The target is a Knr4/Smi1-like domain-containing protein from Chitinophaga.

Target sequence: MAYLDFIKNYLPRLSKARGCTEEEIIQLEQKHQLRLPAAYKEYLRLFGKNTGGLLEGFYTTIDEVEQNAATIEFDMVNTEHSHQFKIAPGMFFFGQWQGTVLYFICDGNENPPVYMVESLDDIVQYTNTFTDFVRAEGL

Starting minibinder sequence: MRKFSKKSMVFAMMRILFNLGKENKDLGEKAEKYQKELMKKYKNSDEDPEEIVKKVMEKMLKDIPDEELKEKFEKSYENLLKFFEER

Every structure and outcome here is a computed prediction, and none has been measured.

Problem: Binder F11, in helix 1, packs against target Y59, Q67 and Q96. What does F11->V do?

Solution: The variant underperforms the starting design in silico. The binder docks differently, with V11 against target T79 and S119. Valine may fill the ring's space too poorly to hold the original pose. The start remains the working design.

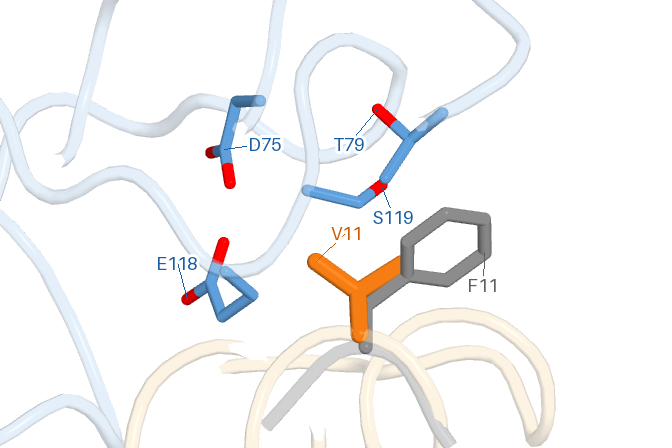
F11->V near target T79 and S119, with the old binder laid onto the new pose, the old side chain gray, the new one orange and target residues blue. Here and below, any dashes link polar atoms that lie close in one sampled model; the text follows the consensus of the predictions, so the two can differ.

Problem: The backbone of binder loop residue S5 hydrogen-bonds to target E66, and A12 in helix 1 rests on target F74. How does S5->E/A12->P fare?

Solution: The pair scores about level in silico and is not kept. E5 finds no steady partner, while P12 touches target T71 and F74. Binder F11 and R15 gain packing, and F84 leaves target A70. The gains and losses may cancel.

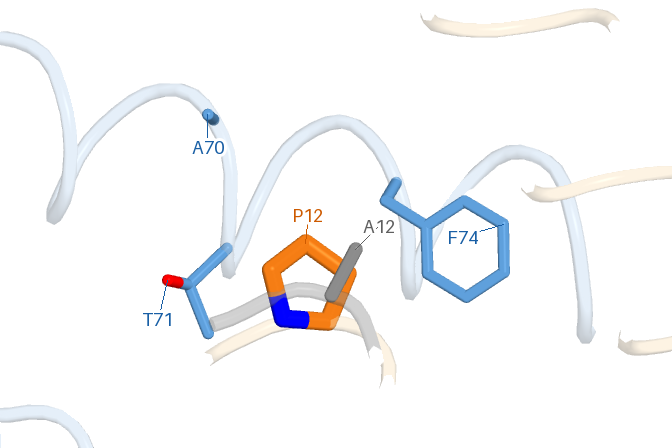
A12->P beside target A70, T71 and F74.

Problem: Binder A12 touches target F74, and Y42 in helix 2 packs on target Y59. What follows from A12->L/Y42->M?

Solution: This variant underperforms in silico. L12 still meets F74, but M42 only grazes Y59, and binder F4 and S5 lose contacts with target A69, E73 and E66. Either the lost aromatic pairing or the added bulk at 12 could be responsible.

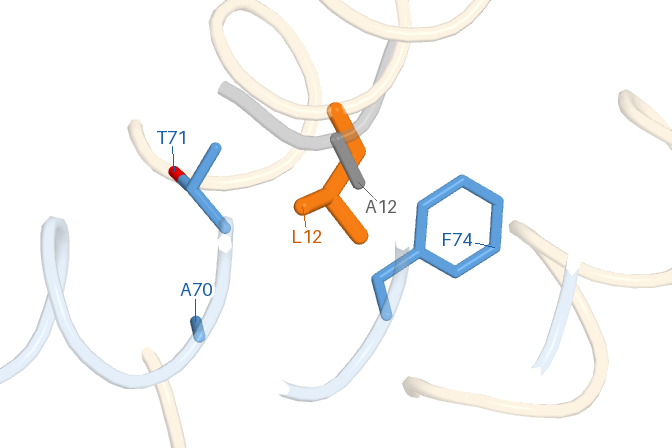
A12->L beside target A70, T71 and F74.

Problem: Binder F83, in helix 4, lies against target E73, F74 and V77. What is the effect of adding a hydroxyl with F83->Y?

Solution: In silico, the variant underperforms by a wide margin. The binder takes another pose, where Y83 packs on target T100, V101 and E118 and hydrogen-bonds to E118. The original, largely nonpolar patch probably suits a plain phenyl ring better.

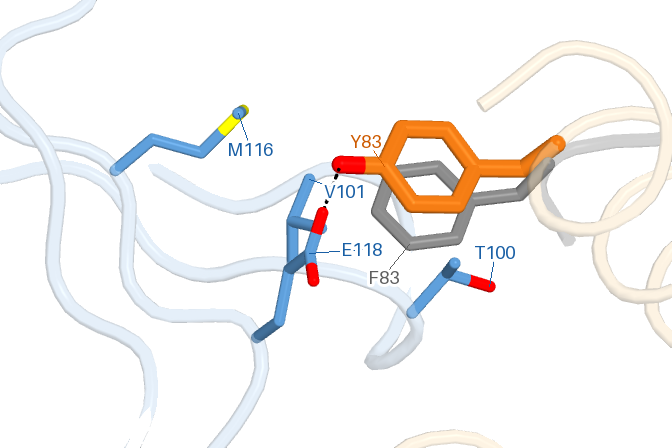
F83->Y near target T100, V101 and E118, with the old binder laid onto the new pose.

Problem: One of binder F83's partners, target E73, is acidic, while F74 and V77 are hydrophobic. What happens with F83->R?

Solution: The swap underperforms heavily in silico. No salt bridge to E73 forms. The binder is again repositioned, with R83 touching target V101 and hydrogen-bonding to target Y103. A charged side chain seems a poor substitute for the ring's packing.

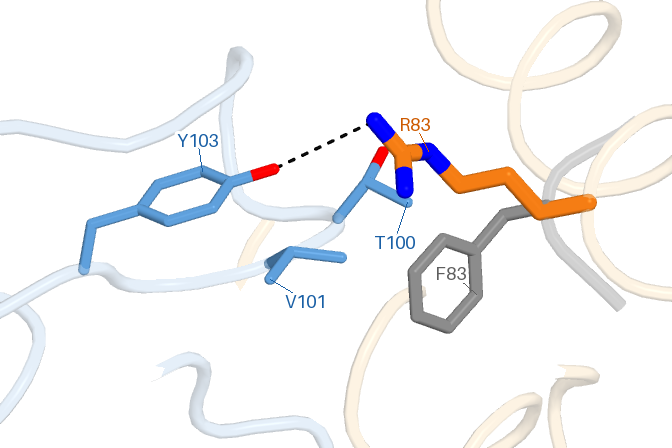
F83->R near target V101 and Y103, with the old binder laid onto the new pose.

Problem: Binder F11 still spans target Y59, Q67 and Q96. How does F11->P compare?

Solution: It outperforms the start in silico and becomes the working design. P11 touches only Y59, and binder K22 loses its hydrogen bond to target S119, so the contacts do not explain the gain. Proline's rigid ring may sit well against the tyrosine or shape the helix usefully. Given the valine result, smaller size alone is unlikely to be the reason.

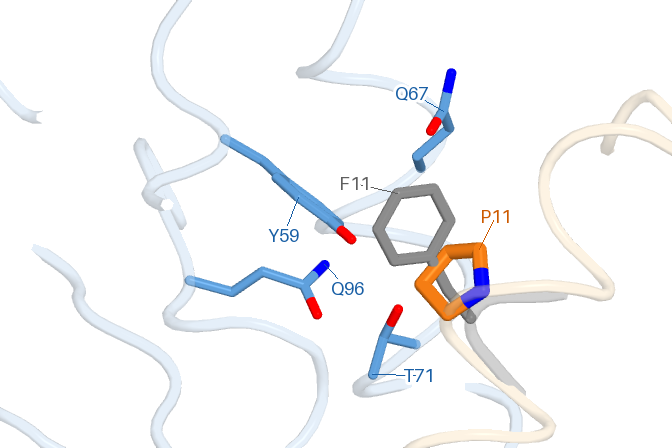
F11->P among target Y59, Q67, T71 and Q96.

Problem: Binder R15, in helix 1, packs on target T71 and D75, forms a salt bridge with D75, and hydrogen-bonds to the target backbone at G99, T100 and E118. What does R15->V do?

Solution: The variant falls far behind the working design in silico. V15 touches D75 and G99, and binder K22 regains its bond to target S119, but the salt bridge and backbone bonds are gone. Valine has neither the reach nor the hydrogen-bond donors this site appears to need.

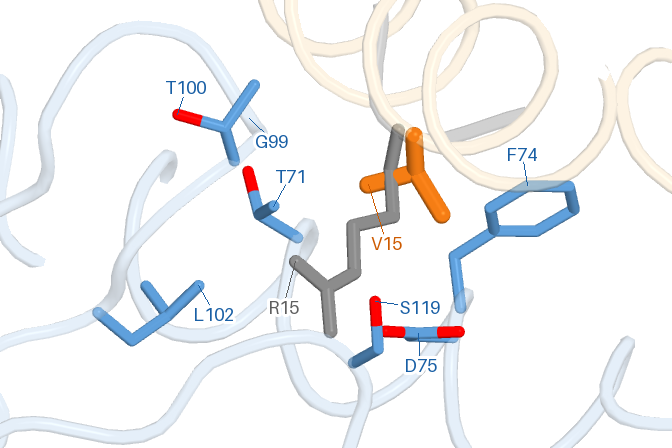
R15->V near target D75, G99 and T100.

Problem: In helix 1, binder P11 touches target Y59 and I16 touches target F74. What comes of P11->N/I16->E?

Solution: Together they underperform badly in silico. N11 keeps Y59 and hydrogen-bonds to target Q67, while E16 bonds to target N78 and H81. The pose shifts, binder Y42 leaves Y59 and Q67, and binder K3 loses a salt bridge to target E73. The new polar bonds probably cannot repay the lost packing, though neither swap is isolated.

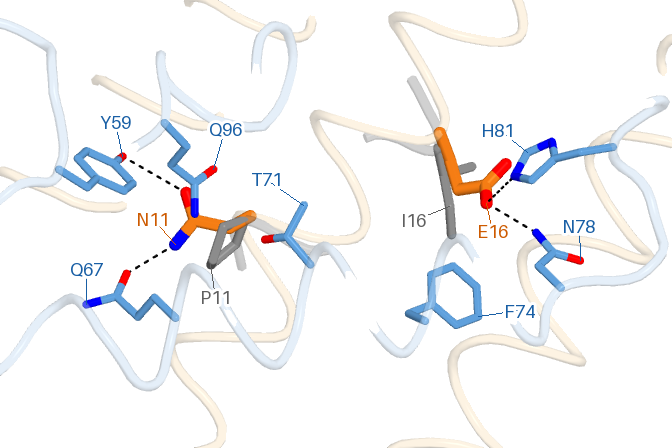
P11->N/I16->E with target Y59, Q67, F74, N78 and H81.

Problem: Binder R15 links target D75 to the target backbone at G99, T100 and E118. What is the result of R15->A?

Solution: It underperforms in silico, and the drop is large. A15 scarcely reaches D75 and G99. Binder N19 and K22 pick up hydrogen bonds to target S119, but these apparently cannot replace the arginine's network.

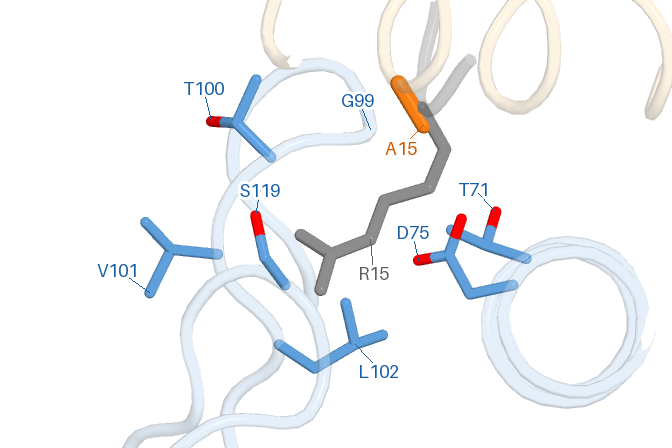
R15->A near target D75, G99 and T100.

Problem: Binder P11 sits on target Y59, and F83 on target E73, F74 and V77. How does P11->D/F83->E fare?

Solution: The variant greatly underperforms in silico, and the prediction cannot place the binder reliably. Both swaps put negative charge against aromatic surface on an already acidic target, which is a plausible cause, but their shares cannot be separated.

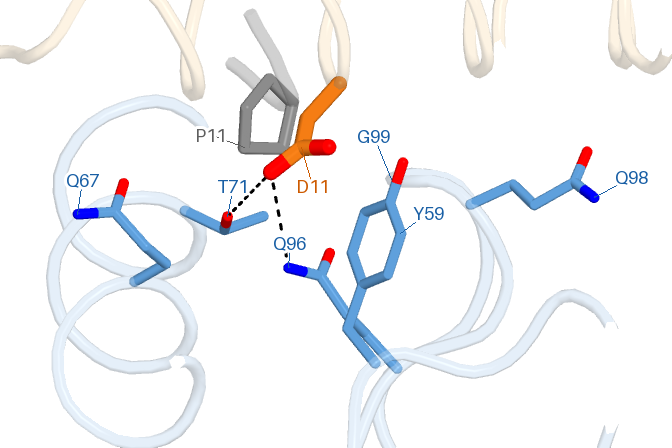
P11->D near target Y59, Q67 and Q96.

Problem: Binder S5 hydrogen-bonds through its backbone to target E66. What does S5->L change?

Solution: Leucine underperforms serine in silico. L5 packs on E66 without the hydrogen bond, and binder K3 and F4 both lose target E73. The loop may sit less well as a whole. The missing bond need not be the entire cause, since the level-scoring S5->E/A12->P variant lacks it too.

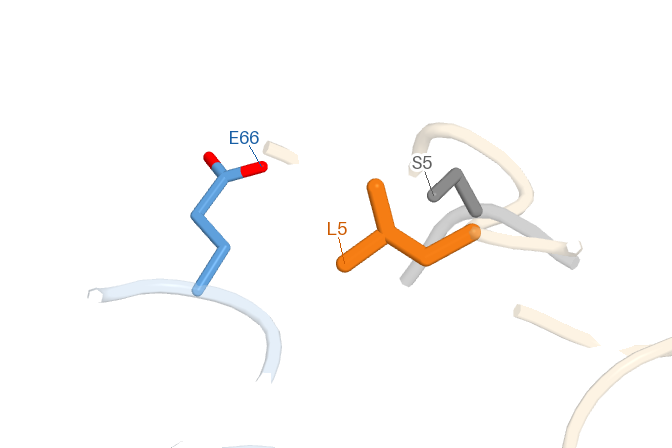
S5->L beside target E66.

Problem: Binder R15 pairs with target D75 and bonds to three target backbone positions, while F84 in helix 4 touches target A70. What happens with R15->K/F84->L?

Solution: A steep in silico loss follows. K15 keeps the backbone bonds to target T100 and E118, but not the G99 bond or the salt bridge. L84 has no stable contact, and binder K3 and F4 lose contacts too. Lysine's single amine probably cannot serve as many partners as arginine's guanidinium group, although the swap at 84 may contribute.

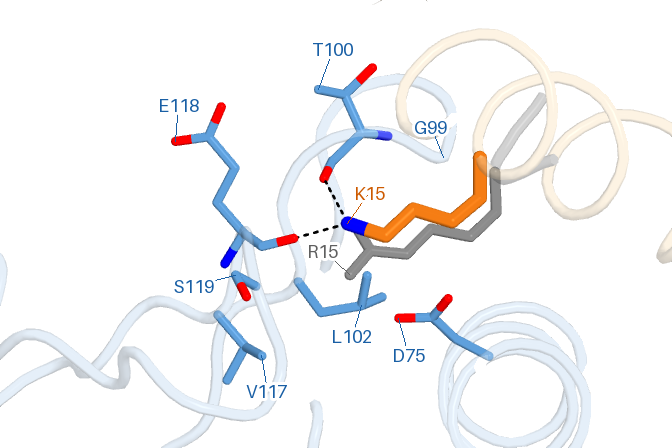
R15->K among target D75, G99, T100 and E118.

Problem: Binder loop residue F4 covers target E66, A69, A70 and E73, and L80 in helix 4 packs on target F74. What does F4->L/L80->F do?

Solution: This exchange underperforms severely in silico, and no trustworthy pose emerges. Leucine may cover too little of the target helix, or phenylalanine may crowd F74. Keeping both positions hydrophobic is apparently not enough.

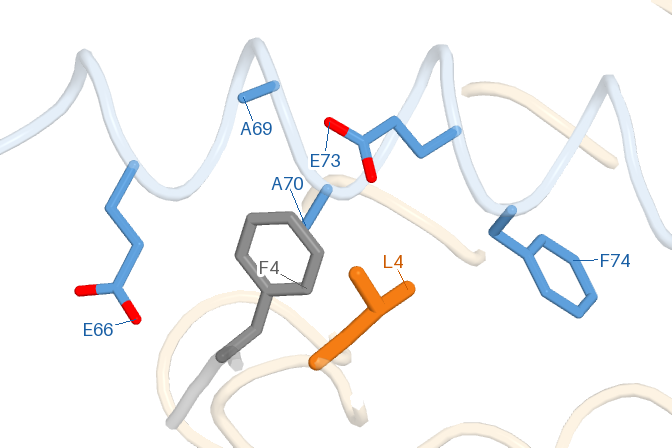
F4->L near target E66, A69, A70 and E73, with the variant laid onto the earlier design's pose.

Problem: Binder Y42 now packs on target Y59 and Q67 and hydrogen-bonds to Q67, while F83 touches target E73, F74 and V77. How does Y42->W/F83->V compare?

Solution: In silico it lands far below the working design. W42 preserves the tyrosine's contacts and adds target Q96, whereas V83 retains only F74. The lost coverage at 83 is the likelier cause, though tryptophan is not tested alone.

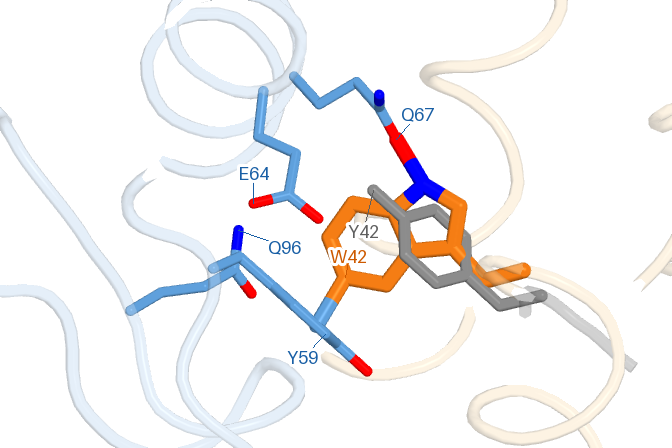
Y42->W among target Y59, E64, Q67 and Q96.

Problem: Binder S8, in helix 1, rests against target Q67. What is the effect of S8->D?

Solution: The variant underperforms in silico. D8 touches target Q67 and A70, but binder R15 loses its bond to the backbone of target G99. The added charge may be unwelcome near target E66, or the larger side chain may nudge helix 1.

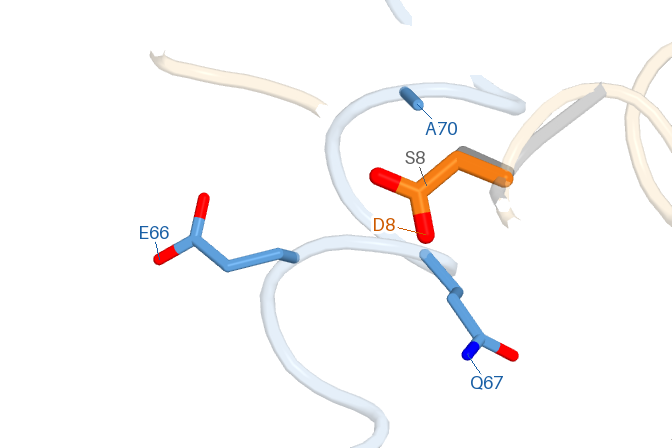
S8->D beside target E66, Q67 and A70.

Problem: Binder R15 forms a salt bridge with target D75 and donates hydrogen bonds to the target backbone. What follows from R15->E?

Solution: Reversing the charge underperforms drastically in silico and leaves the binder's placement uncertain. Glutamate cannot donate those bonds and would be expected to repel target D75 and E118.

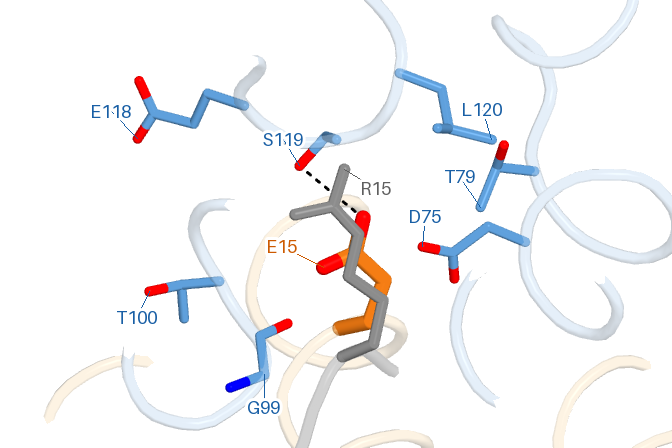
R15->E near target D75, G99, T100 and E118.

Problem: In helix 4, binder N79 hydrogen-bonds to target N78, and F83 packs on target E73, F74 and V77. How does N79->L/F83->Y fare?

Solution: The pair underperforms in silico. L79 packs on F74, V77 and N78, while Y83 stays by E73 and F74, hydrogen-bonding to E73 but losing V77. Binder K3 loses its salt bridge to E73. The drop is milder than for F83->Y alone, perhaps because leucine helps cover the patch, but the two variants also differ at position 11.

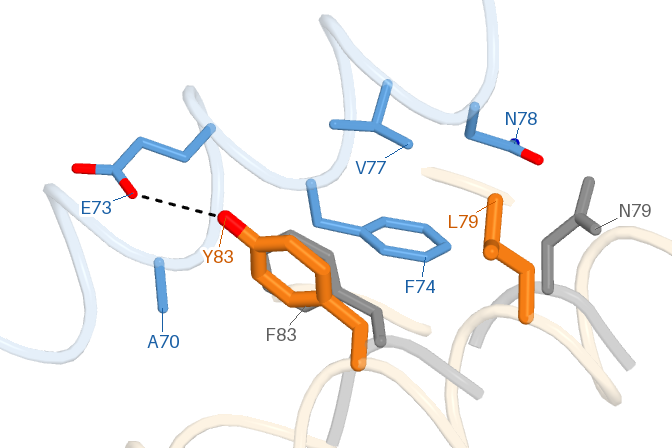
N79->L/F83->Y against target E73, F74, V77 and N78.

Problem: In helix 2, binder Q35 just brushes target Q98 and T100, and M39 packs on target G57, Y59 and Q98. What does Q35->K/M39->Q do?

Solution: This variant outperforms in silico and becomes the working design. K35 packs on T100, and Q39 keeps Y59 and Q98 while adding a hydrogen bond to Y59. An amide may suit these polar neighbors better than methionine, and lysine may complement the target's negative charge. Neither swap can be credited alone.

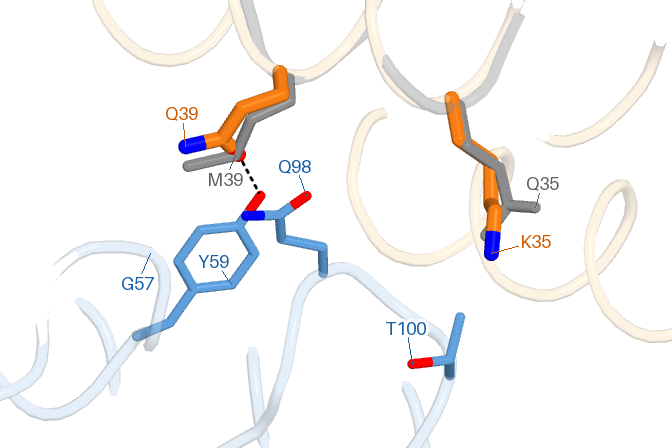
Q35->K/M39->Q with target G57, Y59, Q98 and T100.

Problem: Binder F18, in helix 1, packs on target T100 and E118. What comes of F18->M?

Solution: The variant roughly ties the working design in silico and is not kept. M18 holds T100 but loses E118, while binder K35 gains a hydrogen bond to T100. A flexible hydrophobic side chain seems to serve about as well as the ring here.

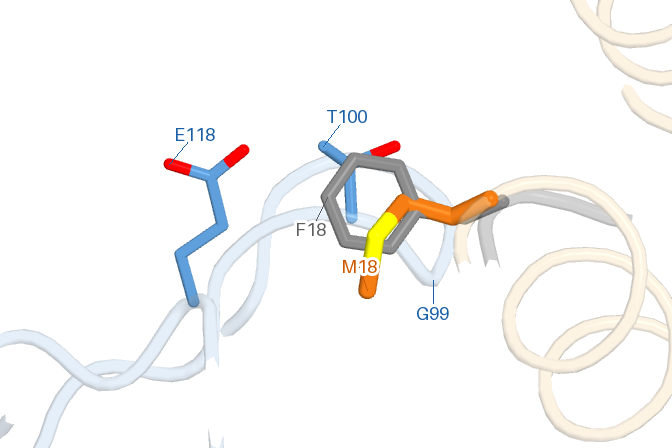
F18->M beside target G99, T100 and E118.

The best design overall carries F11->P/Q35->K/M39->Q. It far outperforms the start in silico, and its interface is predicted with confidence.

Final minibinder sequence: MRKFSKKSMVPAMMRILFNLGKENKDLGEKAEKYKKELQKKYKNSDEDPEEIVKKVMEKMLKDIPDEELKEKFEKSYENLLKFFEER

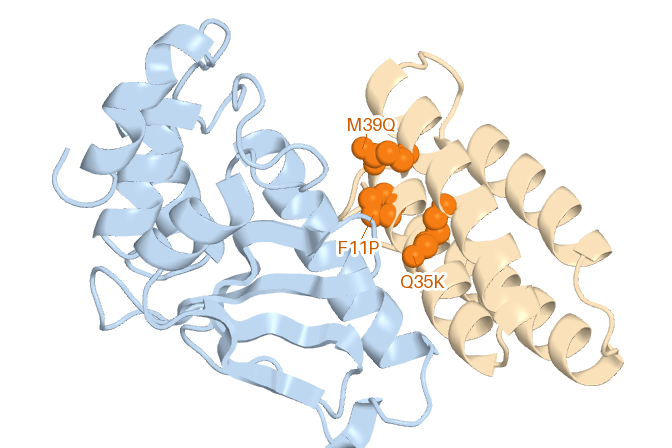
The final complex, with the target pale blue, the binder pale orange and the side chains that differ from the start shown as orange spheres.

The predictions favor, above all, arginine at binder position 15, where it pairs with target D75 and bonds to the target backbone at G99, T100 and E118. They also favor phenylalanine at binder 83, covering target E73, F74 and V77, with A12, I16 and L80 completing the nonpolar surface around target F74. Every variant that changes 15 or 83 loses ground.

Along the same target helix, the favored design keeps binder F4 over target E66, A69, A70 and E73, binder F84 on A70, and small, uncharged serines at 5 and 8. Around target Y59, Q98 and T100, the predictions favor binder P11 and the K35/Q39 pair, alongside the aromatic Y42. Binder position 18 accepts phenylalanine or methionine.

The modelled results argue against shortening or reversing the charge of binder R15, making position 83 polar or charged, and adding acidic side chains at 8 or near the target's aromatic residues, though that last evidence comes from paired swaps. A new hydrogen bond is no sure sign of better predicted binding, especially when it costs existing packing or moves the binder.